Designing a nanobody against a bacterial antibiotic biosynthesis monooxygenase

The target is a bacterial antibiotic biosynthesis monooxygenase: MIQVIASISYDSSKSDELREILNWIVPLVHAEAGCRKYLPTVDCPMGLAIQETDSRVFTMVEEWEDEASLQAHLAAPHMDEFRERVQGIVTGVTVKVLKDF

The starting nanobody, numbered sequentially along its chain, is: EVQLVESGGGLVQPGGSLRLSCTASGMISDIIGIGWYRQAPGNQRELAATIYGNGNSLYADSVKGRFTISRDKNTVYLQMNSLKPEDTAVYYCHLLIWVEEIFYENYWGQGTQVTVSS

The predicted pose of the binder on its target:
Amino acid sequence: MIQVIASISYDSSKSDELREILNWIVPLVHAEAGCRKYLPTVDCPMGLAIQETDSRVFTMVEEWEDEASLQAHLAAPHMDEFRERVQGIVTGVTVKVLKDF
Amino acid sequence: EVQLVESGGGLVQPGGSLRLSCTASGMISDIIGIGWYRQAPGNQRELAATIYGNGNSLYADSVKGRFTISRDKNTVYLQMNSLKPEDTAVYYCHLLIWVEEIFYENYWGQGTQVTVSS
Repeated sequence: MIQVIASISYDSSKSDELREILNWIVPLVHAEAGCRKYLPTVDCPMGLAIQETDSRVFTMVEEWEDEASLQAHLAAPHMDEFRERVQGIVTGVTVKVLKDF
Repeated sequence: EVQLVESGGGLVQPGGSLRLSCTASGMISDIIGIGWYRQAPGNQRELAATIYGNGNSLYADSVKGRFTISRDKNTVYLQMNSLKPEDTAVYYCHLLIWVEEIFYENYWGQGTQVTVSS
């Protein structure tokens, strides 16, 4: 089981456009073999001193059955299309690919 | 801009071997992975093997122990031994690279047919 945490920076003036693109891509990713979770999230501010927040970042929370499923996801044609649609909206990505301790 | 040139497919008897090669050319930097996917008739394209930029390899379970992937700079090789009829497919070279530090792109070869038949 592979966990992915992707922190995605975006132009907040285009958040409605981004939401429409996410609404389109999420069902396609859910249909991929080995996709267990693919959830765009935003900060839930709780006032914790150690809580990082950034309103210009959304977090994709993902779970994949194995590395092969994640690799196939990165290679999927709809992910190429997603990349094209978010050009000019997404401004940065950092990612953690994680397995059980 | 990026081009993938594949070779090495063909017809072989069960138990035989083939070696595929693929050379990536163009403006290539920051390779995430280079390798091979395959697609049999009626099936979805599936990973066969890939090498990550750090040199680690990933194999599909169905080919592990029979296929060996290797890389020399922008050229990737797939040595396919002990071939079975179920390995019959079009094999596509695949390149995954970082673009502008924030995106990745997929590039695909045109495919080479591998047919394993008695």

All structures and effects described here come from computational prediction, and real binding may differ.

We begin with I102E, and predicted binding is greatly reduced. In the starting design, our reference, I102 of the binder's CDR3 rests against target strand residues T91 and G92. With glutamate, the model finds no reliable way to place the binder. A likely reason is that a charged side chain is costly to shield from water and has no partner of opposite charge in those residues.

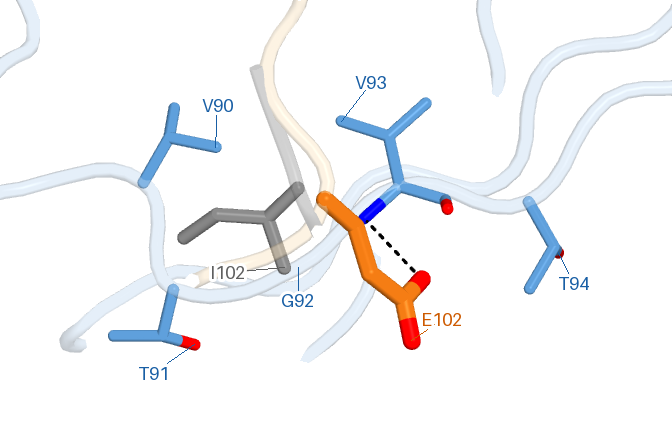
I102E near target T91 and G92, with the old side chain in gray, the new one in orange and target residues in blue. Dashes in these pictures mark polar contacts in a single prediction; the discussion ignores those that don't recur across predictions.

Next comes I102L+N106R, which is predicted to bind far worse, with no dependable binding mode. Leucine keeps position 102 greasy but changes its branching. The binder's N106, also in CDR3, hydrogen bonds to target D80 and the backbone of L74, and lies against A75. Arginine could in principle pair with D80, but it may be too long for this arrangement. Either mutation could be responsible.

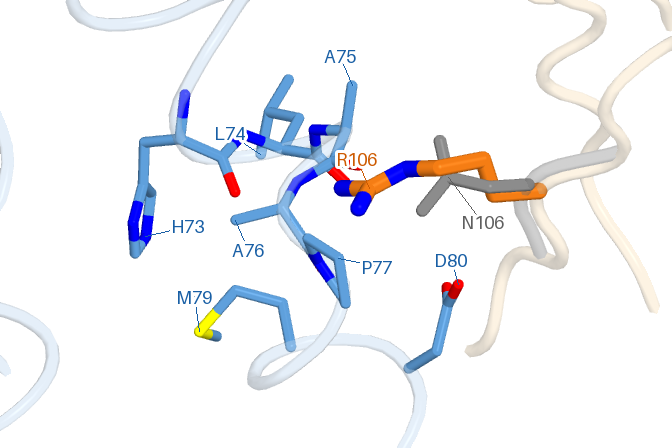
N106R laid onto the reference pose, near target L74, A75 and D80.

With L58M+F103Y, the predicted effect is strongly negative. In the reference, the binder's L58 in CDR2 touches target E67, and its F103 in CDR3 sits against target R83 and V90. Both replacements look mild, adding flexibility at one site and a hydroxyl at the other, yet the complex can no longer be modelled with confidence. The contacts do not tell us why.

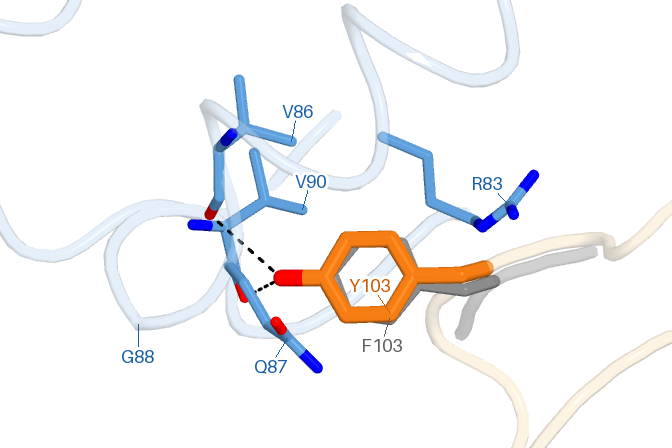
F103Y with target R83, V86, Q87 and V90.

For H94Y+N106W, predicted binding falls sharply and no credible pose emerges. The binder's H94 and N106 both contact target A75, a small helix residue that the framework's Y37 and W108 also touch. Larger rings may overcrowd this spot, and tryptophan cannot easily reproduce the hydrogen bonds of asparagine.

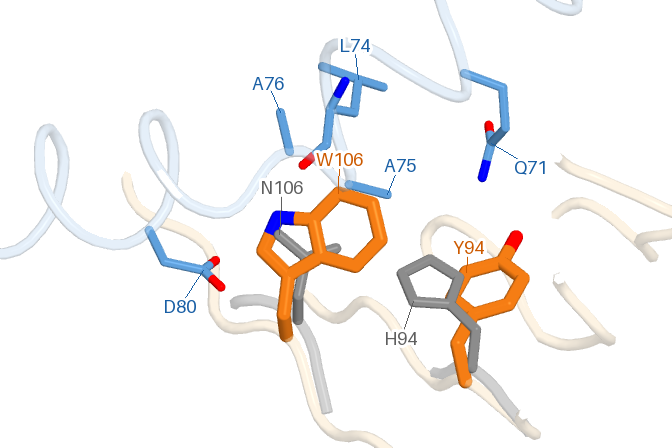
H94Y+N106W laid onto the reference pose, around target L74, A75 and D80.

Y52R+L96R is predicted to bind much worse. The binder's Y52 in CDR2 hydrogen bonds to target E67, while its L96 in CDR3 makes a hydrophobic contact with target L74. An arginine near E67 sounds attractive, but the other arginine brings charge to a leucine pairing, which is plausibly costly. With no trustworthy pose, we cannot separate their effects.

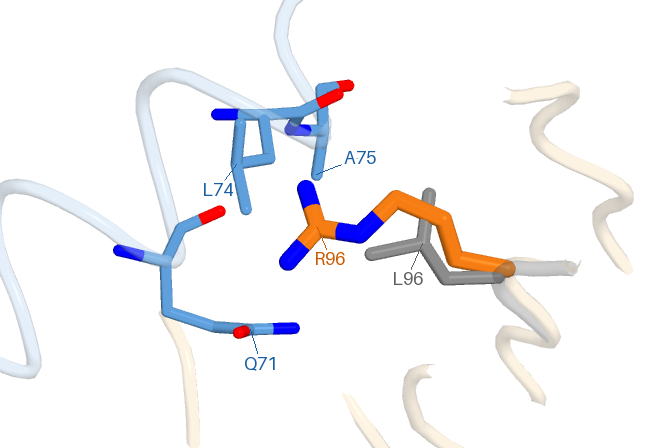
L96R laid onto the reference pose, near target Q71, L74 and A75.

Now we take E105Y, and predicted binding is improved. The glutamate in the binder's CDR3 leans on target R83 and forms a salt bridge with it. Tyrosine gives up the salt bridge, keeps the packing and adds a hydrogen bond to target Q87. Elsewhere, the binder's Y52 and L58 come into contact with target Q71. A broad ring may suit this arginine better than a carboxylate does, since salt bridges near water often contribute little. This design becomes the reference.

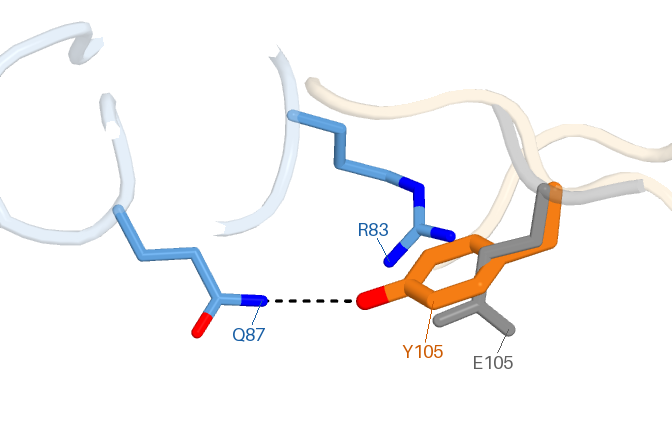
E105Y beside target R83 and Q87.

On that background, Y52H+N106K greatly reduces predicted binding, leaving the binder's position uncertain. Histidine is shorter than Y52 and may fall short of target E67 and Q71. Lysine at binder position 106 offers a charge complementary to target D80, but replaces the compact amide that links D80 and the L74 backbone. Charge matching does not appear to be enough for this pair.

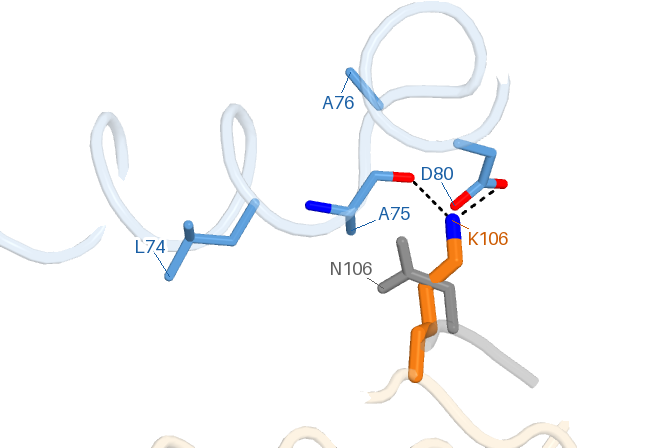
N106K near target L74, A75 and D80.

The predicted effect of G33S+W98F is positive. The binder's G33 in CDR1 has no lasting contact with the target, whereas serine hydrogen bonds to target Q71. Position 98 in CDR3 makes no consistent contact as either tryptophan or phenylalanine. Around Q71, the binder's L47 picks up a contact while Y52 and L58 lose theirs, and Y52 also loses its hydrogen bond to target E67. The serine bond is an appealing explanation, although F98 could help indirectly by shaping the loop. We carry both mutations into the new reference.

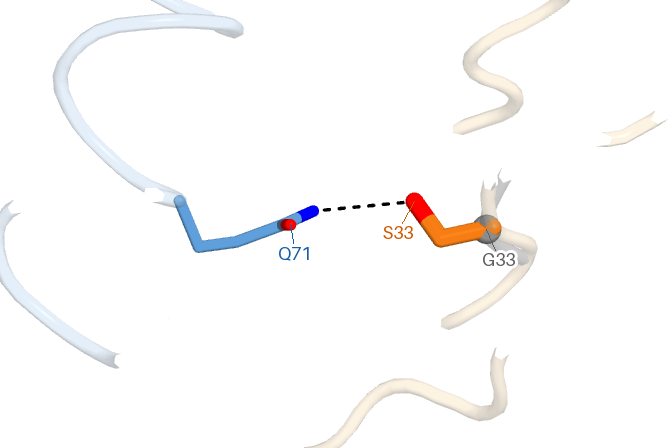
G33S beside target Q71.

Y52F+N106I is predicted to bind worse, and the binder shifts on the target. Its Y52 now only grazes target E67 and Q71, and phenylalanine settles against Q71. Isoleucine at 106 touches target D80 and R83, but its side chain cannot hydrogen bond, and the bonds to D80 and the L74 backbone disappear. The binder's N54 and N56 bond to Q71 in place of S33, while its Y37 stops packing against target A75 and moves its hydrogen bond from the Q71 backbone to that of A75. This suggests that N106 helps hold the binder in register, though both mutations may contribute.

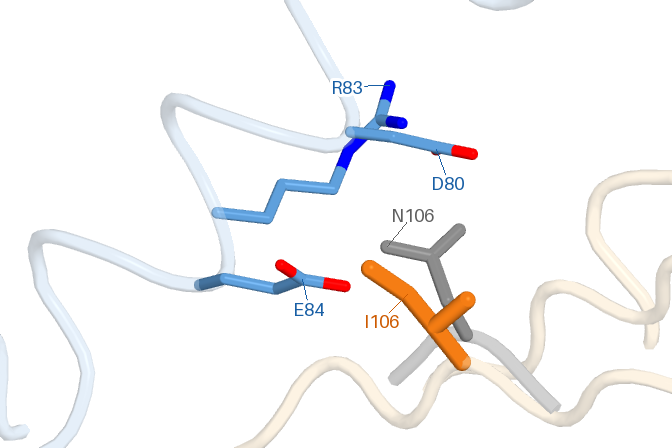
N106I near target D80, R83 and E84, with the old binder laid onto the new pose.

With L96F+F103V, predicted binding is severely reduced and there is no convincing complex to inspect. The first mutation enlarges the binder side chain facing target L74. The second shrinks one that, in this reference, only brushes target R83. That faint contact hardly explains so large a loss, so crowding or a change in CDR3 shape may be involved.

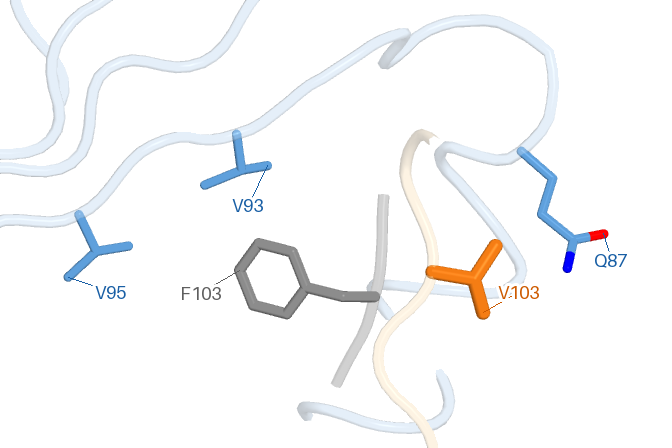
F103V laid onto the reference pose, with target Q87, V93 and V95.

For Y52W+F98R, the predicted effect is again strongly negative, without a reliable pose. The binder's Y52 has only marginal contact with target E67 and Q71, and its F98 has no persistent contact at all. Added bulk or charge might disturb the binder's own loops, but the target contacts offer no explanation.

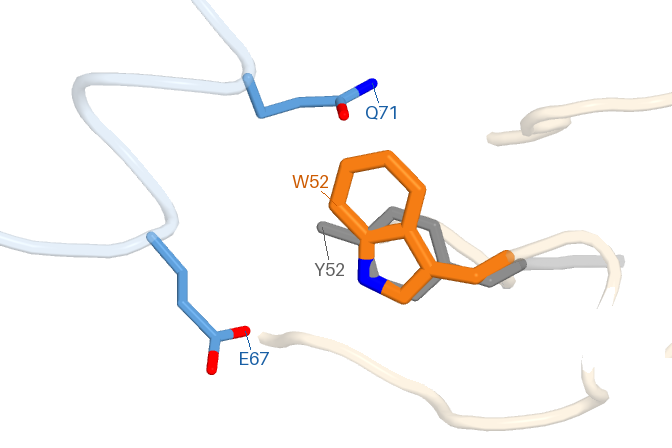
Y52W laid onto the reference pose, near target E67 and Q71.

L96F+Y105F reduces predicted binding. The binder's F96 keeps the contact with target L74 and also reaches R83. However, F105 no longer rests on R83 as tyrosine does, and the backbone of the binder's Y104 loses its hydrogen bond to that arginine. The larger ring at 96 may displace its neighbours, or the tyrosine hydroxyl may help position the loop. We do learn that F96 can be accommodated in a modelled complex, so it need not be the sole cause of the earlier, larger loss.

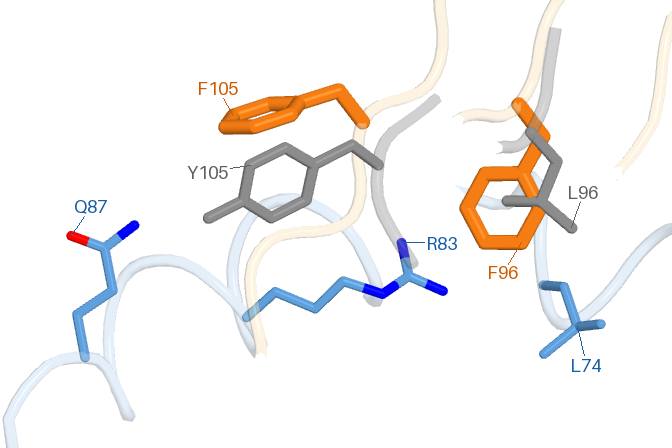
L96F+Y105F with target L74, R83 and Q87.

S33Y+L96D is predicted to bind far worse, and the model cannot place it with confidence. A bulky ring replaces the small binder serine that bonds to target Q71, and a carboxylate replaces the leucine facing target L74. Steric crowding and the cost of burying a charge are both reasonable suspects.

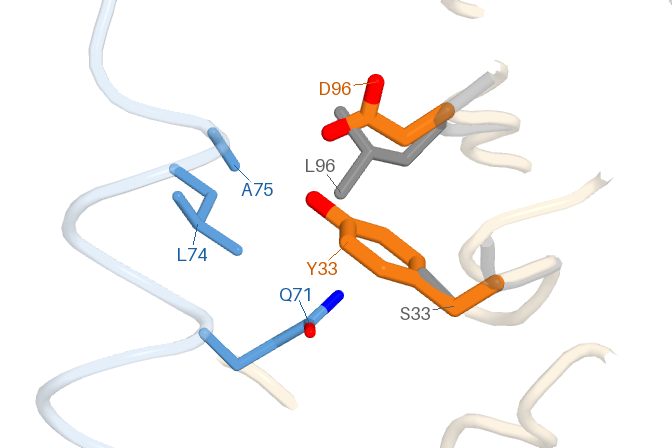
S33Y+L96D laid onto the reference pose, near target Q71, L74 and A75.

With F103G alone, predicted binding is reduced. The binder's phenylalanine has only a glancing contact with target R83, and glycine makes no regular contact. But the binder's Y105 also comes away from R83. We can infer that F103 supports the shape of CDR3, and that flexible glycine lets the loop loosen.

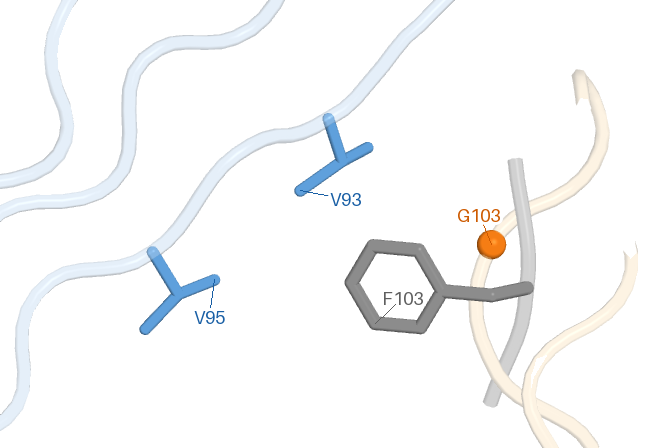
F103G near target V93 and V95.

L58I+H94F has a large negative effect on predicted binding, with no well-defined pose. Isoleucine moves the branch point of the binder side chain touching target E67, and phenylalanine replaces the polar ring against target A75 with a larger, nonpolar one. Both positions have now been changed in other unfavorable pairs too, which hints at a close fit, although neither is tested alone.

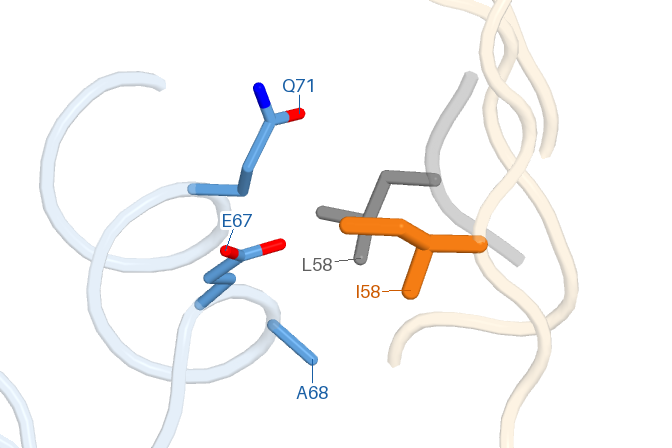
L58I near target E67, A68 and Q71.

We turn to I102V+Y104F, and this design is predicted to bind better. In the reference, the binder's I102 touches target T91, while the smaller valine touches both V90 and T91. At binder position 104, phenylalanine loses the tyrosine's contact with target L74 but keeps the backbone hydrogen bond to R83. A compact, branched side chain at 102 may let the loop sit closer to the target, though the gain belongs to the pair. Both mutations are kept.

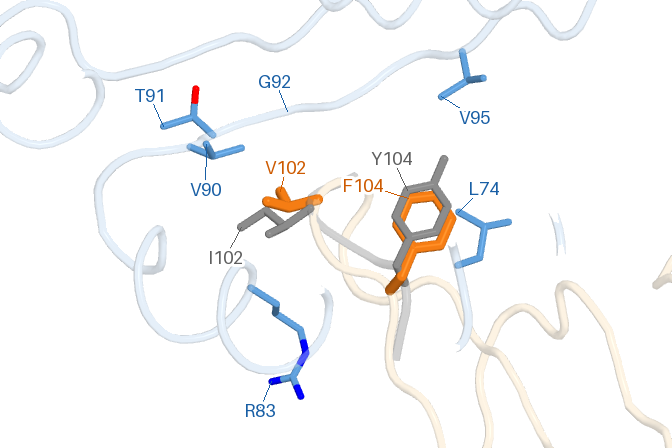
I102V+Y104F with target L74, R83, V90 and T91.

That gives us the best design overall, G33S+W98F+I102V+Y104F+E105Y. It is predicted to bind far better than the start, with moderate confidence in the modelled interface. Its sequence is: EVQLVESGGGLVQPGGSLRLSCTASGMISDIISIGWYRQAPGNQRELAATIYGNGNSLYADSVKGRFTISRDKNTVYLQMNSLKPEDTAVYYCHLLIFVEEVFFYNYWGQGTQVTVSS

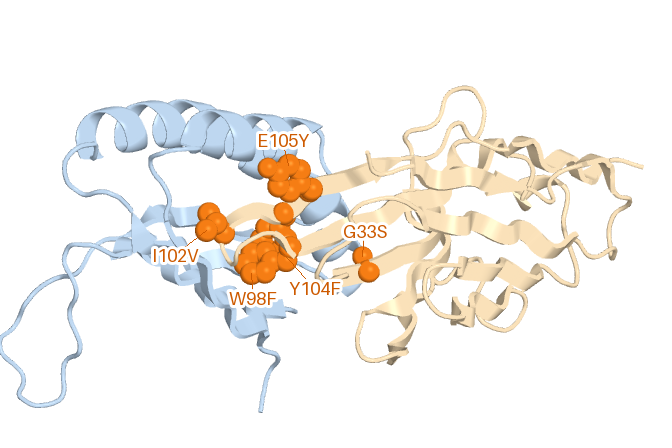
The whole final complex, with the target in pale blue, the binder in pale orange and side chains that differ from the start as orange spheres.

So what does this target want from a binder? Along the target's helical stretch from E67 to A75, the predictions favor a close fit. Binder S33 supplies a small hydrogen bonding group for target Q71, Y37 bonds to the Q71 backbone, and L47 and T50 lie against the same residue. Binder L58 meets target E67, L96 provides an aliphatic partner for target L74, and Y37, H94 and W108 gather around target A75. At binder position 106, the favored side chain is the short amide of asparagine, linking the target's L74 backbone and D80.

Around target R83, the predictions favor aromatic residues in CDR3. Binder F103 lies against R83, V86 and Q87, F104 bonds to R83 through its backbone, and Y105 packs against it in preference to glutamate. Beside them, a small hydrophobic residue, V102, meets target V90 and T91, and the backbone of binder E101 bonds to that of target V93.

The predictions argue most directly against glutamate at binder position 102 and glycine at 103, each tested alone. From paired mutations, and so with less certainty, they also discourage charge or extra bulk at 96, a large ring at 33, and replacing Y52, L58, H94 or N106, even when the new side chain seems to match a nearby charge on the target.